# A nanobody against a KTSC domain-containing protein

Target, a KTSC domain-containing protein: MAFRDFAPFTSSSIQALRYDEGTQVLQVLFNNGGVYEYYGVPARMAEEFERSESKGVFLAANLKGHYRYSRV

Starting nanobody binder, numbered sequentially along the chain: EVQLVESGGGLVQAGGSLRLSCAASGFTSSAVITGWYRQAPGKQRVVVASINKNGIASYANSVKGRFTISRDNAKNTVYLQMNSLKPEDTAVYYCARIYLSSSSAARSWGQGTQVTVSS

Structure prediction before any mutation:
């Protein structure tokens, strides 16, 4: 299984977003070096996230509090 | 394996400056973020500055305007210029690099360098 990078984007807090469809893990790398993995994220949700205008707003509204996660 | 070596620490008077270096050696791959962290006695290790592969820097509020992170790709080295130092900046400073592979993220740490700021 392998992480796919999101299309290029600019964010004040998020450096990189990657998604592994096979494991349904969404990985968030923050500019300060924090790495978080969200589990059980459906591919449709990852596609919506990728299309969003603000990655920070989308993450807060749709992922935090909605999916289990761990800091890695 | 990437090995990280910090240097440039020492004893300095308040208001003074130091420049820390973090050199990577051994096996190297593209780090997506290199960061400087510090740990004061009895406290948790916290990030103070980071820089990504595109040269975009991020700083903790307590060091903004005083510290500058920079990178020399030819030397595979990241620097932390610390100006207007205060006694509260006293800590062991560590560098860390984050690498992404297709299946994981990995973080490598240096051994640390002591910075002591006297009043």
């Amino acid at each position: 299984m392998a992480f796919r990078d999101f299309a290029p984007f600019t964010s004040s807090s998020i450096q990189a977003l990657r998604y592994d469809e096979g494991t349904q893990v969404l990985q968030v790398l923050f500019n300060n070096g924090g790495v978080y993995e969200y589990y059980g994220v459906p591919a449709r949700m990852a596609e919506e996230f990728e299309r969003s205008e603000s990655k920070g707003v989308f993450l807060a509204a749709n992922l935090k509090g909605h999916y289990r996660y761990s800091r890695v | 394996e990437v090995q990280l070596v910090e240097s440039g620490g020492g004893l300095v008077q308040a208001g003074g400056s130091l420049r820390l270096s973090c050199a990577a050696s051994g096996f190297t791959s593209s780090a997506v973020i290199t960061g400087w962290y510090r740990q004061a006695p009895g406290k948790q290790r916290v990030v103070v500055a980071s820089i990504n592969k595109n040269g975009i820097a991020s700083y903790a509020n307590s060091v903004k305007g005083r510290f500058t992170i920079s990178r020399d790709n030819a030397k595979n080295t990241v620097y932390l210029q610390m100006n207007s130092l205060k006694p509260e900046d006293t800590a062991v400073y560590y560098c860390a690099r984050i690498y992404l592979s297709s299946s994981s993220a990995a973080r490598s740490w240096g051994q640390g360098t002591q910075v002591t700021v006297s009043s």

All structures here, and every judgment that binding rises, falls or holds, are computed rather than measured.

## CDR3 and CDR1

Problem: Binder S102 forms a backbone-to-backbone hydrogen bond with target F3. Is S102G predicted to make a better or a worse binder?

Solution: A worse one, in the prediction, so the starting design stays. No reliable bound structure emerges. Glycine can form the same bond, but its flexibility may leave CDR3 less ready to do so.

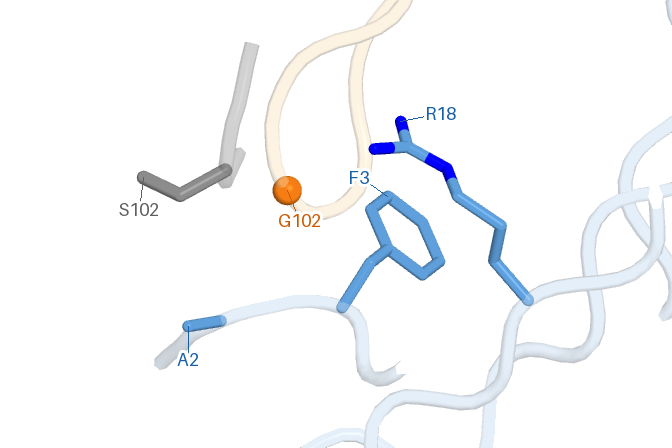
S102G laid onto the earlier pose near target A2, F3 and R18, with the old residue gray, the new one orange and the target blue. Each close-up shows one of several predicted models, with close polar atoms joined by dashes; the text counts only contacts that most of the models share.

Problem: Binder I98 rests against target L29 and G33, while binder R107 hydrogen-bonds to the backbones of target G33 and V72. Would I98H with R107M hurt the modelled grip?

Solution: Yes, predicted binding weakens, and the pair is dropped. The binder's placement becomes uncertain. Histidine brings polarity to a hydrophobic contact and methionine lacks arginine's hydrogen-bond donors, so either could be responsible.

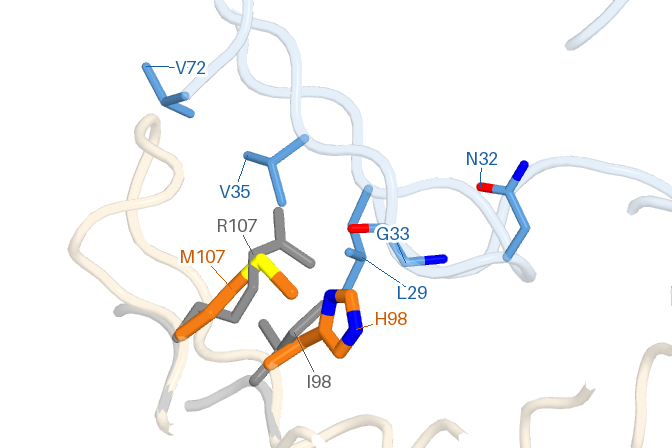
I98H and R107M laid onto the earlier pose beside target L29, N32, G33, V35 and V72.

Problem: In CDR1, binder V32 touches target L29, and binder I33 touches target Q15, L29, N31 and G33. What's the verdict on V32I with I33E?

Solution: Unfavorable, with weaker predicted binding and no dependable pose, so neither is kept. Burying glutamate's charge near target L29 may be costly, though this design does not isolate that effect.

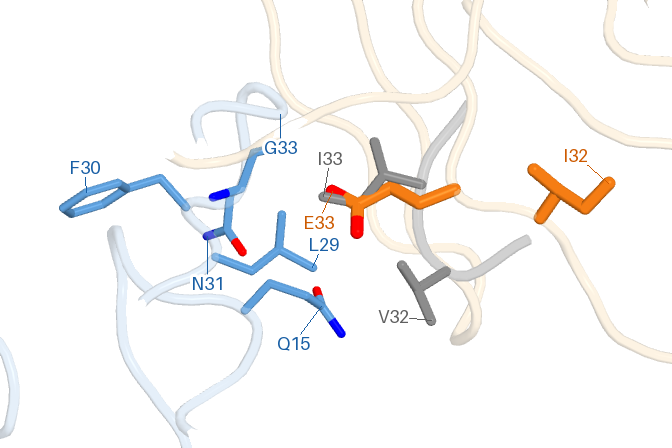
V32I and I33E laid onto the earlier pose near target Q15, L29, N31 and G33.

Problem: Binder I98 contacts target L29 and G33, and the backbone of binder S104 hydrogen-bonds to target R18. Do I98T and S104R make a better or a worse design?

Solution: A worse predicted binder, which is set aside. Its docking is unresolved. Threonine may cover target L29 poorly, or the added arginine may repel target R18.

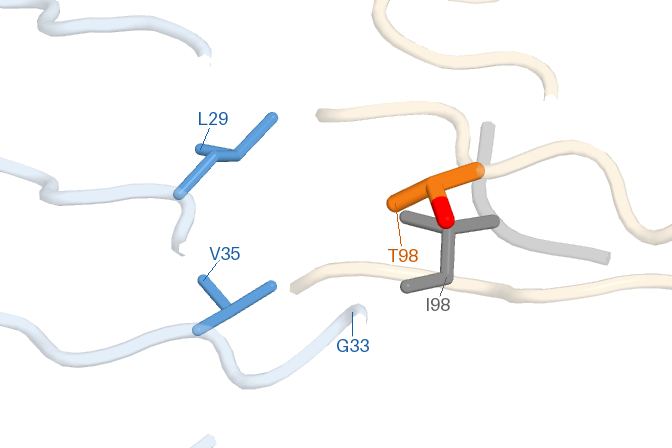
I98T beside target L29, G33 and V35.

Problem: Binder L100, in CDR3, lies against target R18. Would L100V loosen the predicted hold on the target?

Solution: Yes, binding is expected to weaken, so leucine stays. There is no trustworthy pose to inspect, but valine may be too short to reach the hydrocarbon stem of target R18.

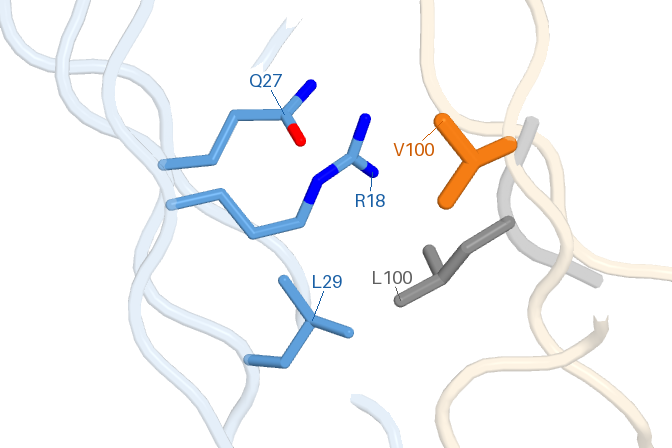
L100V beside target R18, Q27 and L29.

Problem: Binder R107 hydrogen-bonds to the target backbone at G33 and V72. What's the verdict on R107L alone?

Solution: Unfavorable: computed binding falls, and arginine remains. The complex cannot be placed reliably. Leucine's side chain cannot donate hydrogen bonds, which suggests that those bonds help anchor CDR3.

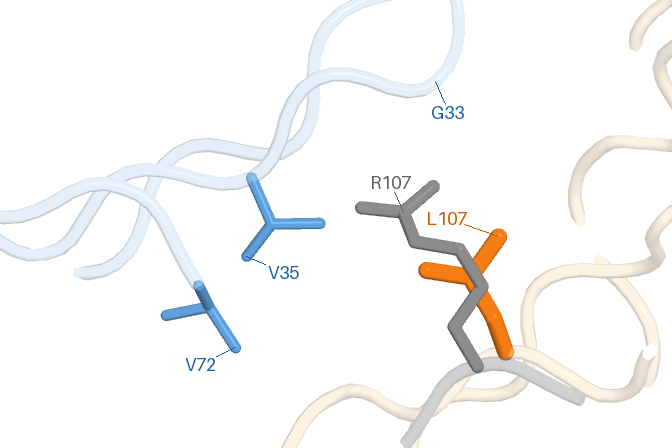
R107L beside target G33, V35 and V72.

Problem: Binder I33 meets target Q15, L29, N31 and G33, and binder S101 bonds through its backbone to target R18. Do I33L and S101I make the design better or worse?

Solution: Neither; predicted binding stays comparable, and the start remains the best design so far. Binder L33 retains target Q15 and N31, binder I101 keeps the backbone bond, and binder framework residue V47 now meets target N32. Gains and losses may cancel.

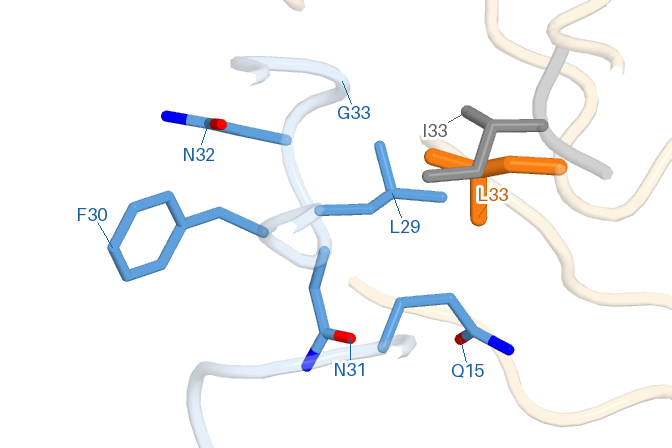
I33L beside target Q15 and the stretch from L29 to G33.

Problem: Binder A105, in CDR3, sits against target V35. Would A105V hurt the modelled grip?

Solution: No, it is predicted to improve it, making this the best design so far. Binder V105 still touches target V35, while binder I33 loses its contact with target G33. The larger hydrophobic side chain probably fills the space beside target V35 more fully.

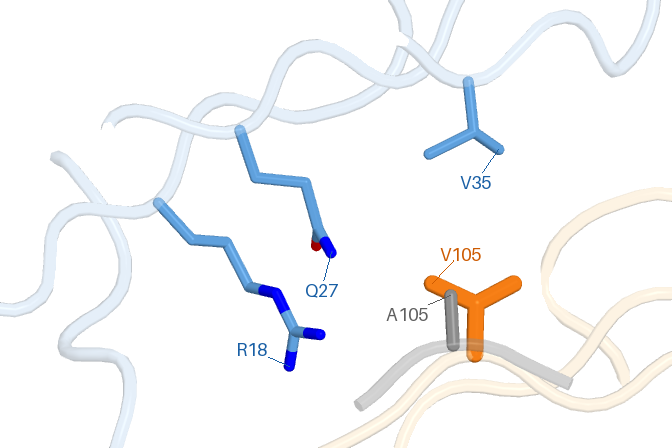
A105V beside target R18, Q27 and V35.

## Around target L29 to G33

Problem: Binder I33 now contacts target Q15, L29 and N31, while binder S58, in CDR2, only grazes target N31. What's the verdict on I33L with S58F?

Solution: Favorable: predicted binding improves, and both are carried forward. Binder F58 settles against target N31, although binder L33 only brushes the target and binder L100 loses a contact with target L29. The ring's broad surface may supply the gain, but S58F is never tested alone.

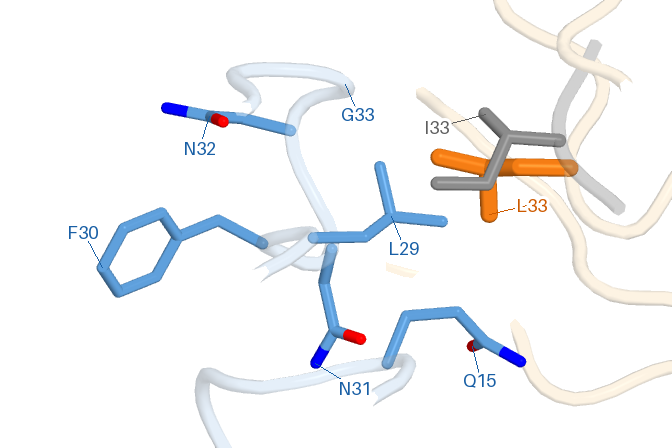
I33L near target Q15, L29, F30, N31, N32 and G33.

Problem: Binder N54, in CDR2, has no consistent target contact, and binder I98 touches target L29 and G33. Do N54A and I98V give a better or a worse design?

Solution: A worse binder by prediction, so both are discarded. Binder A54 reaches target P8 and binder Y37 meets target N32. However, binder V98 keeps only target L29, and binder S104 loses its bond to target R18. Shortening residue 98 may unsettle CDR3.

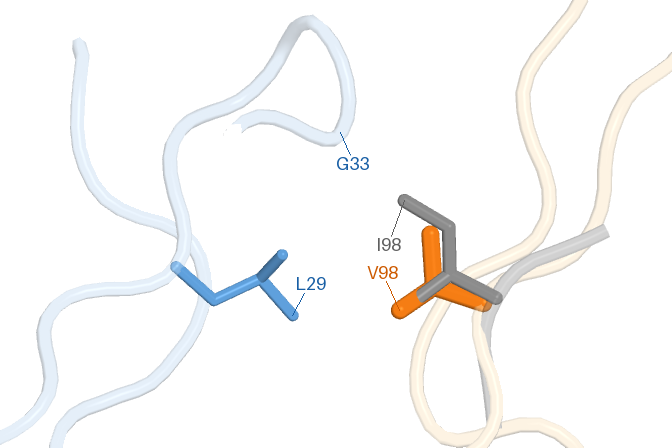
I98V beside target L29 and G33.

Problem: Binder I98 leans on target L29 and G33, while binder S103 skims target M1 and F3. Would I98L with S103W harm predicted binding?

Solution: Yes, it is expected to weaken, and the best design so far stands. Binder L98 keeps both partners and binder W103 rests on target M1, but the bond from binder S104 to target R18 disappears again. Altered branching or tryptophan's bulk may shift the loop.

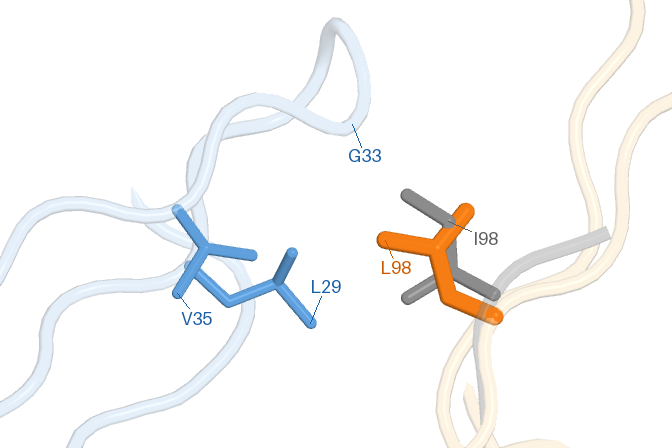
I98L beside target L29, G33 and V35.

## The middle of CDR3 and neighboring loops

Problem: Binder S101 hydrogen-bonds through its backbone to target R18. What's the verdict on S101F?

Solution: Favorable: modelled binding improves, and the substitution is kept. Binder F101 makes the same backbone bond and adds no new partner, so the contacts do not explain the gain.

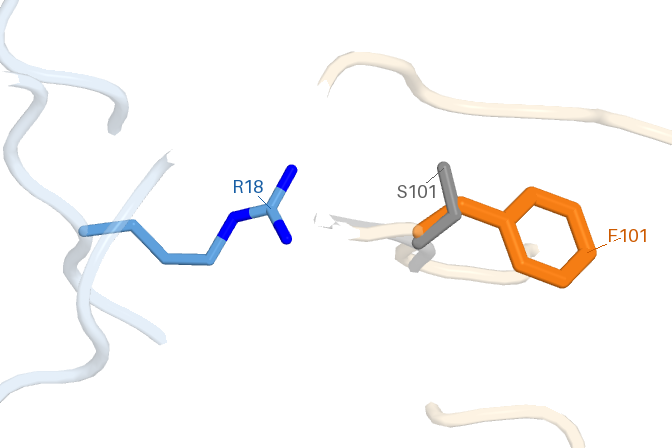
S101F beside target R18.

Problem: Binder S50, in CDR2, hydrogen-bonds to the backbone of target N31, and binder S102 pairs backbones with target F3. Do S50T and S102R make the design better or worse?

Solution: A better predicted binder, and the new best design so far. Both bonds persist, while binder T50 also touches target N32 and binder R102 touches target A2. Extra packing around preserved bonds plausibly helps, though neither substitution can be credited separately.

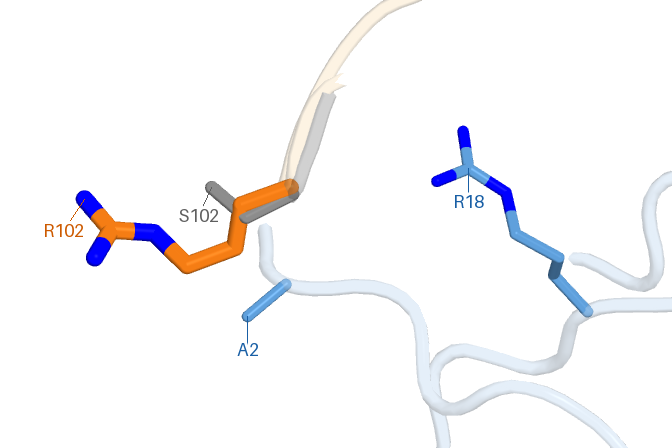
S102R beside target A2 and R18.

Problem: The backbone of binder F101 bonds to target R18, while binder R102 touches target A2 and pairs backbones with target F3. Would F101Y with R102V hurt the computed grip?

Solution: No, predicted binding holds steady, and the best design so far is unchanged. All these contacts survive, suggesting that binder position 102 does not require a positive charge.

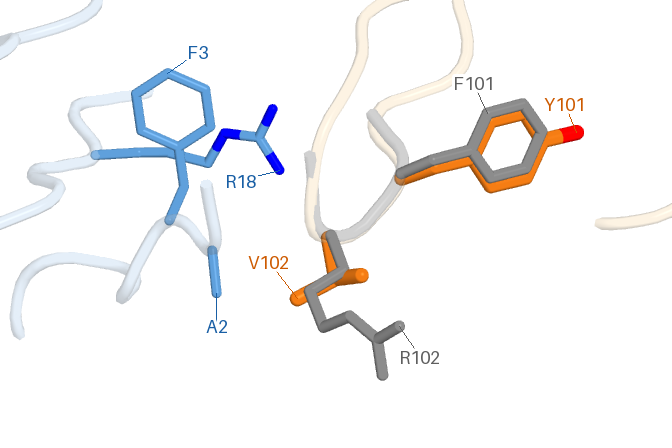
F101Y and R102V beside target A2, F3 and R18.

Problem: Binder I56, in CDR2, has no lasting target contact, and binder F101 makes its backbone bond to target R18. What's the verdict on I56R with F101L?

Solution: Favorable, with stronger predicted binding, so both are adopted. Binder R56 just brushes target T10, and binder L101 keeps the bond. Arginine may suit an exposed site better than isoleucine, but the contacts leave the gain largely unexplained.

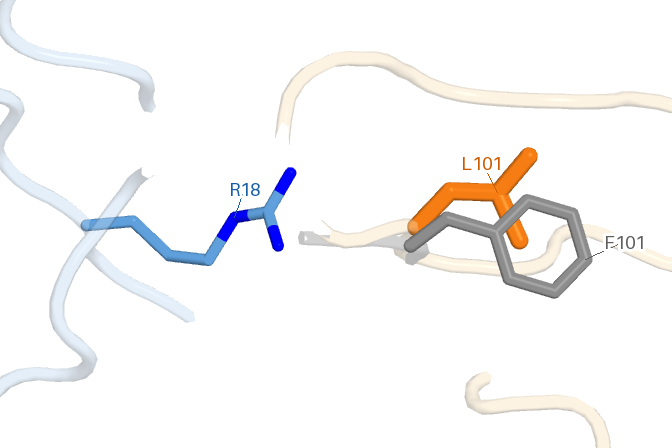
F101L beside target R18.

Problem: Binder V32 touches target L29, and binder L100 lies against target R18 and L29. Do V32K and L100W yield a better or a worse design?

Solution: A worse predicted binder, so neither is retained. Binder K32 adds a salt bridge to target D5, and binder W100 adds target A16 and L17, with the old partners preserved. Crowding by tryptophan, or the cost of stripping water from lysine, may outweigh these additions.

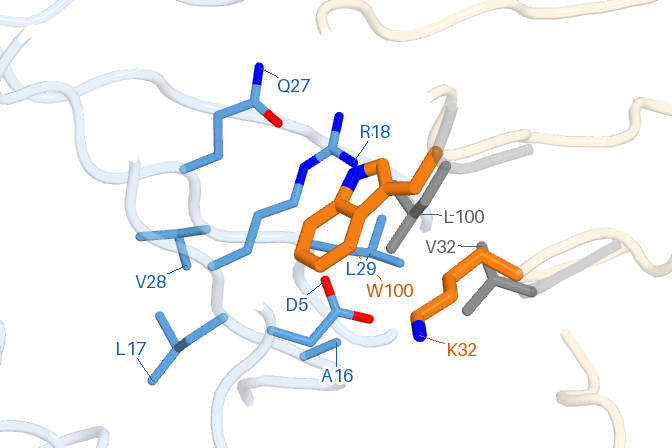
V32K and L100W near target D5, A16, L17, R18 and L29.

## The whole interface

The best design overall carries I33L, S50T, I56R, S58F, S101L, S102R and A105V. It is predicted to bind far better than the start, with a confidently modelled interface.

Final sequence: EVQLVESGGGLVQAGGSLRLSCAASGFTSSAVLTGWYRQAPGKQRVVVATINKNGRAFYANSVKGRFTISRDNAKNTVYLQMNSLKPEDTAVYYCARIYLLRSSVARSWGQGTQVTVSS

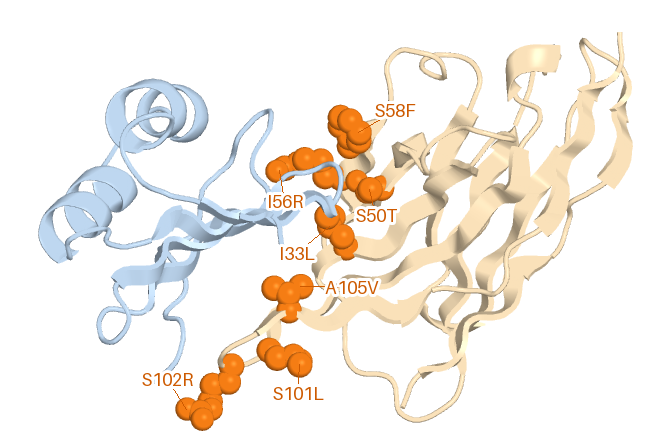
The final complex, with the target pale blue, the binder pale orange and side chains that differ from the start as orange spheres.

The predictions favor hydrophobic side chains of moderate size over the target's strands. Binder V32, L33, I98 and L100 surround target L29, and binder V105 outperforms alanine against target V35. Isoleucine is the safest choice at binder position 98, although every alternative comes with another substitution.

Around target N31 and N32, the favored design offers aromatic F58, hydrophobic V47 and hydrogen bonds from T50 and Y37. Binder N52 bonds to target Q15, and binder R107 to the backbones of target G33 and V72. The binder's backbone holds target R18 through positions 101 and 104, and target F3 through position 102. Large hydrophobic residues suit 101, while arginine and valine both fit 102.

The predictions argue against glycine at binder position 102, valine at 100 and leucine at 107. Paired substitutions add more tentative warnings against charge at 32 or 33, tryptophan at 100, and changes that cost binder S104 its backbone bond.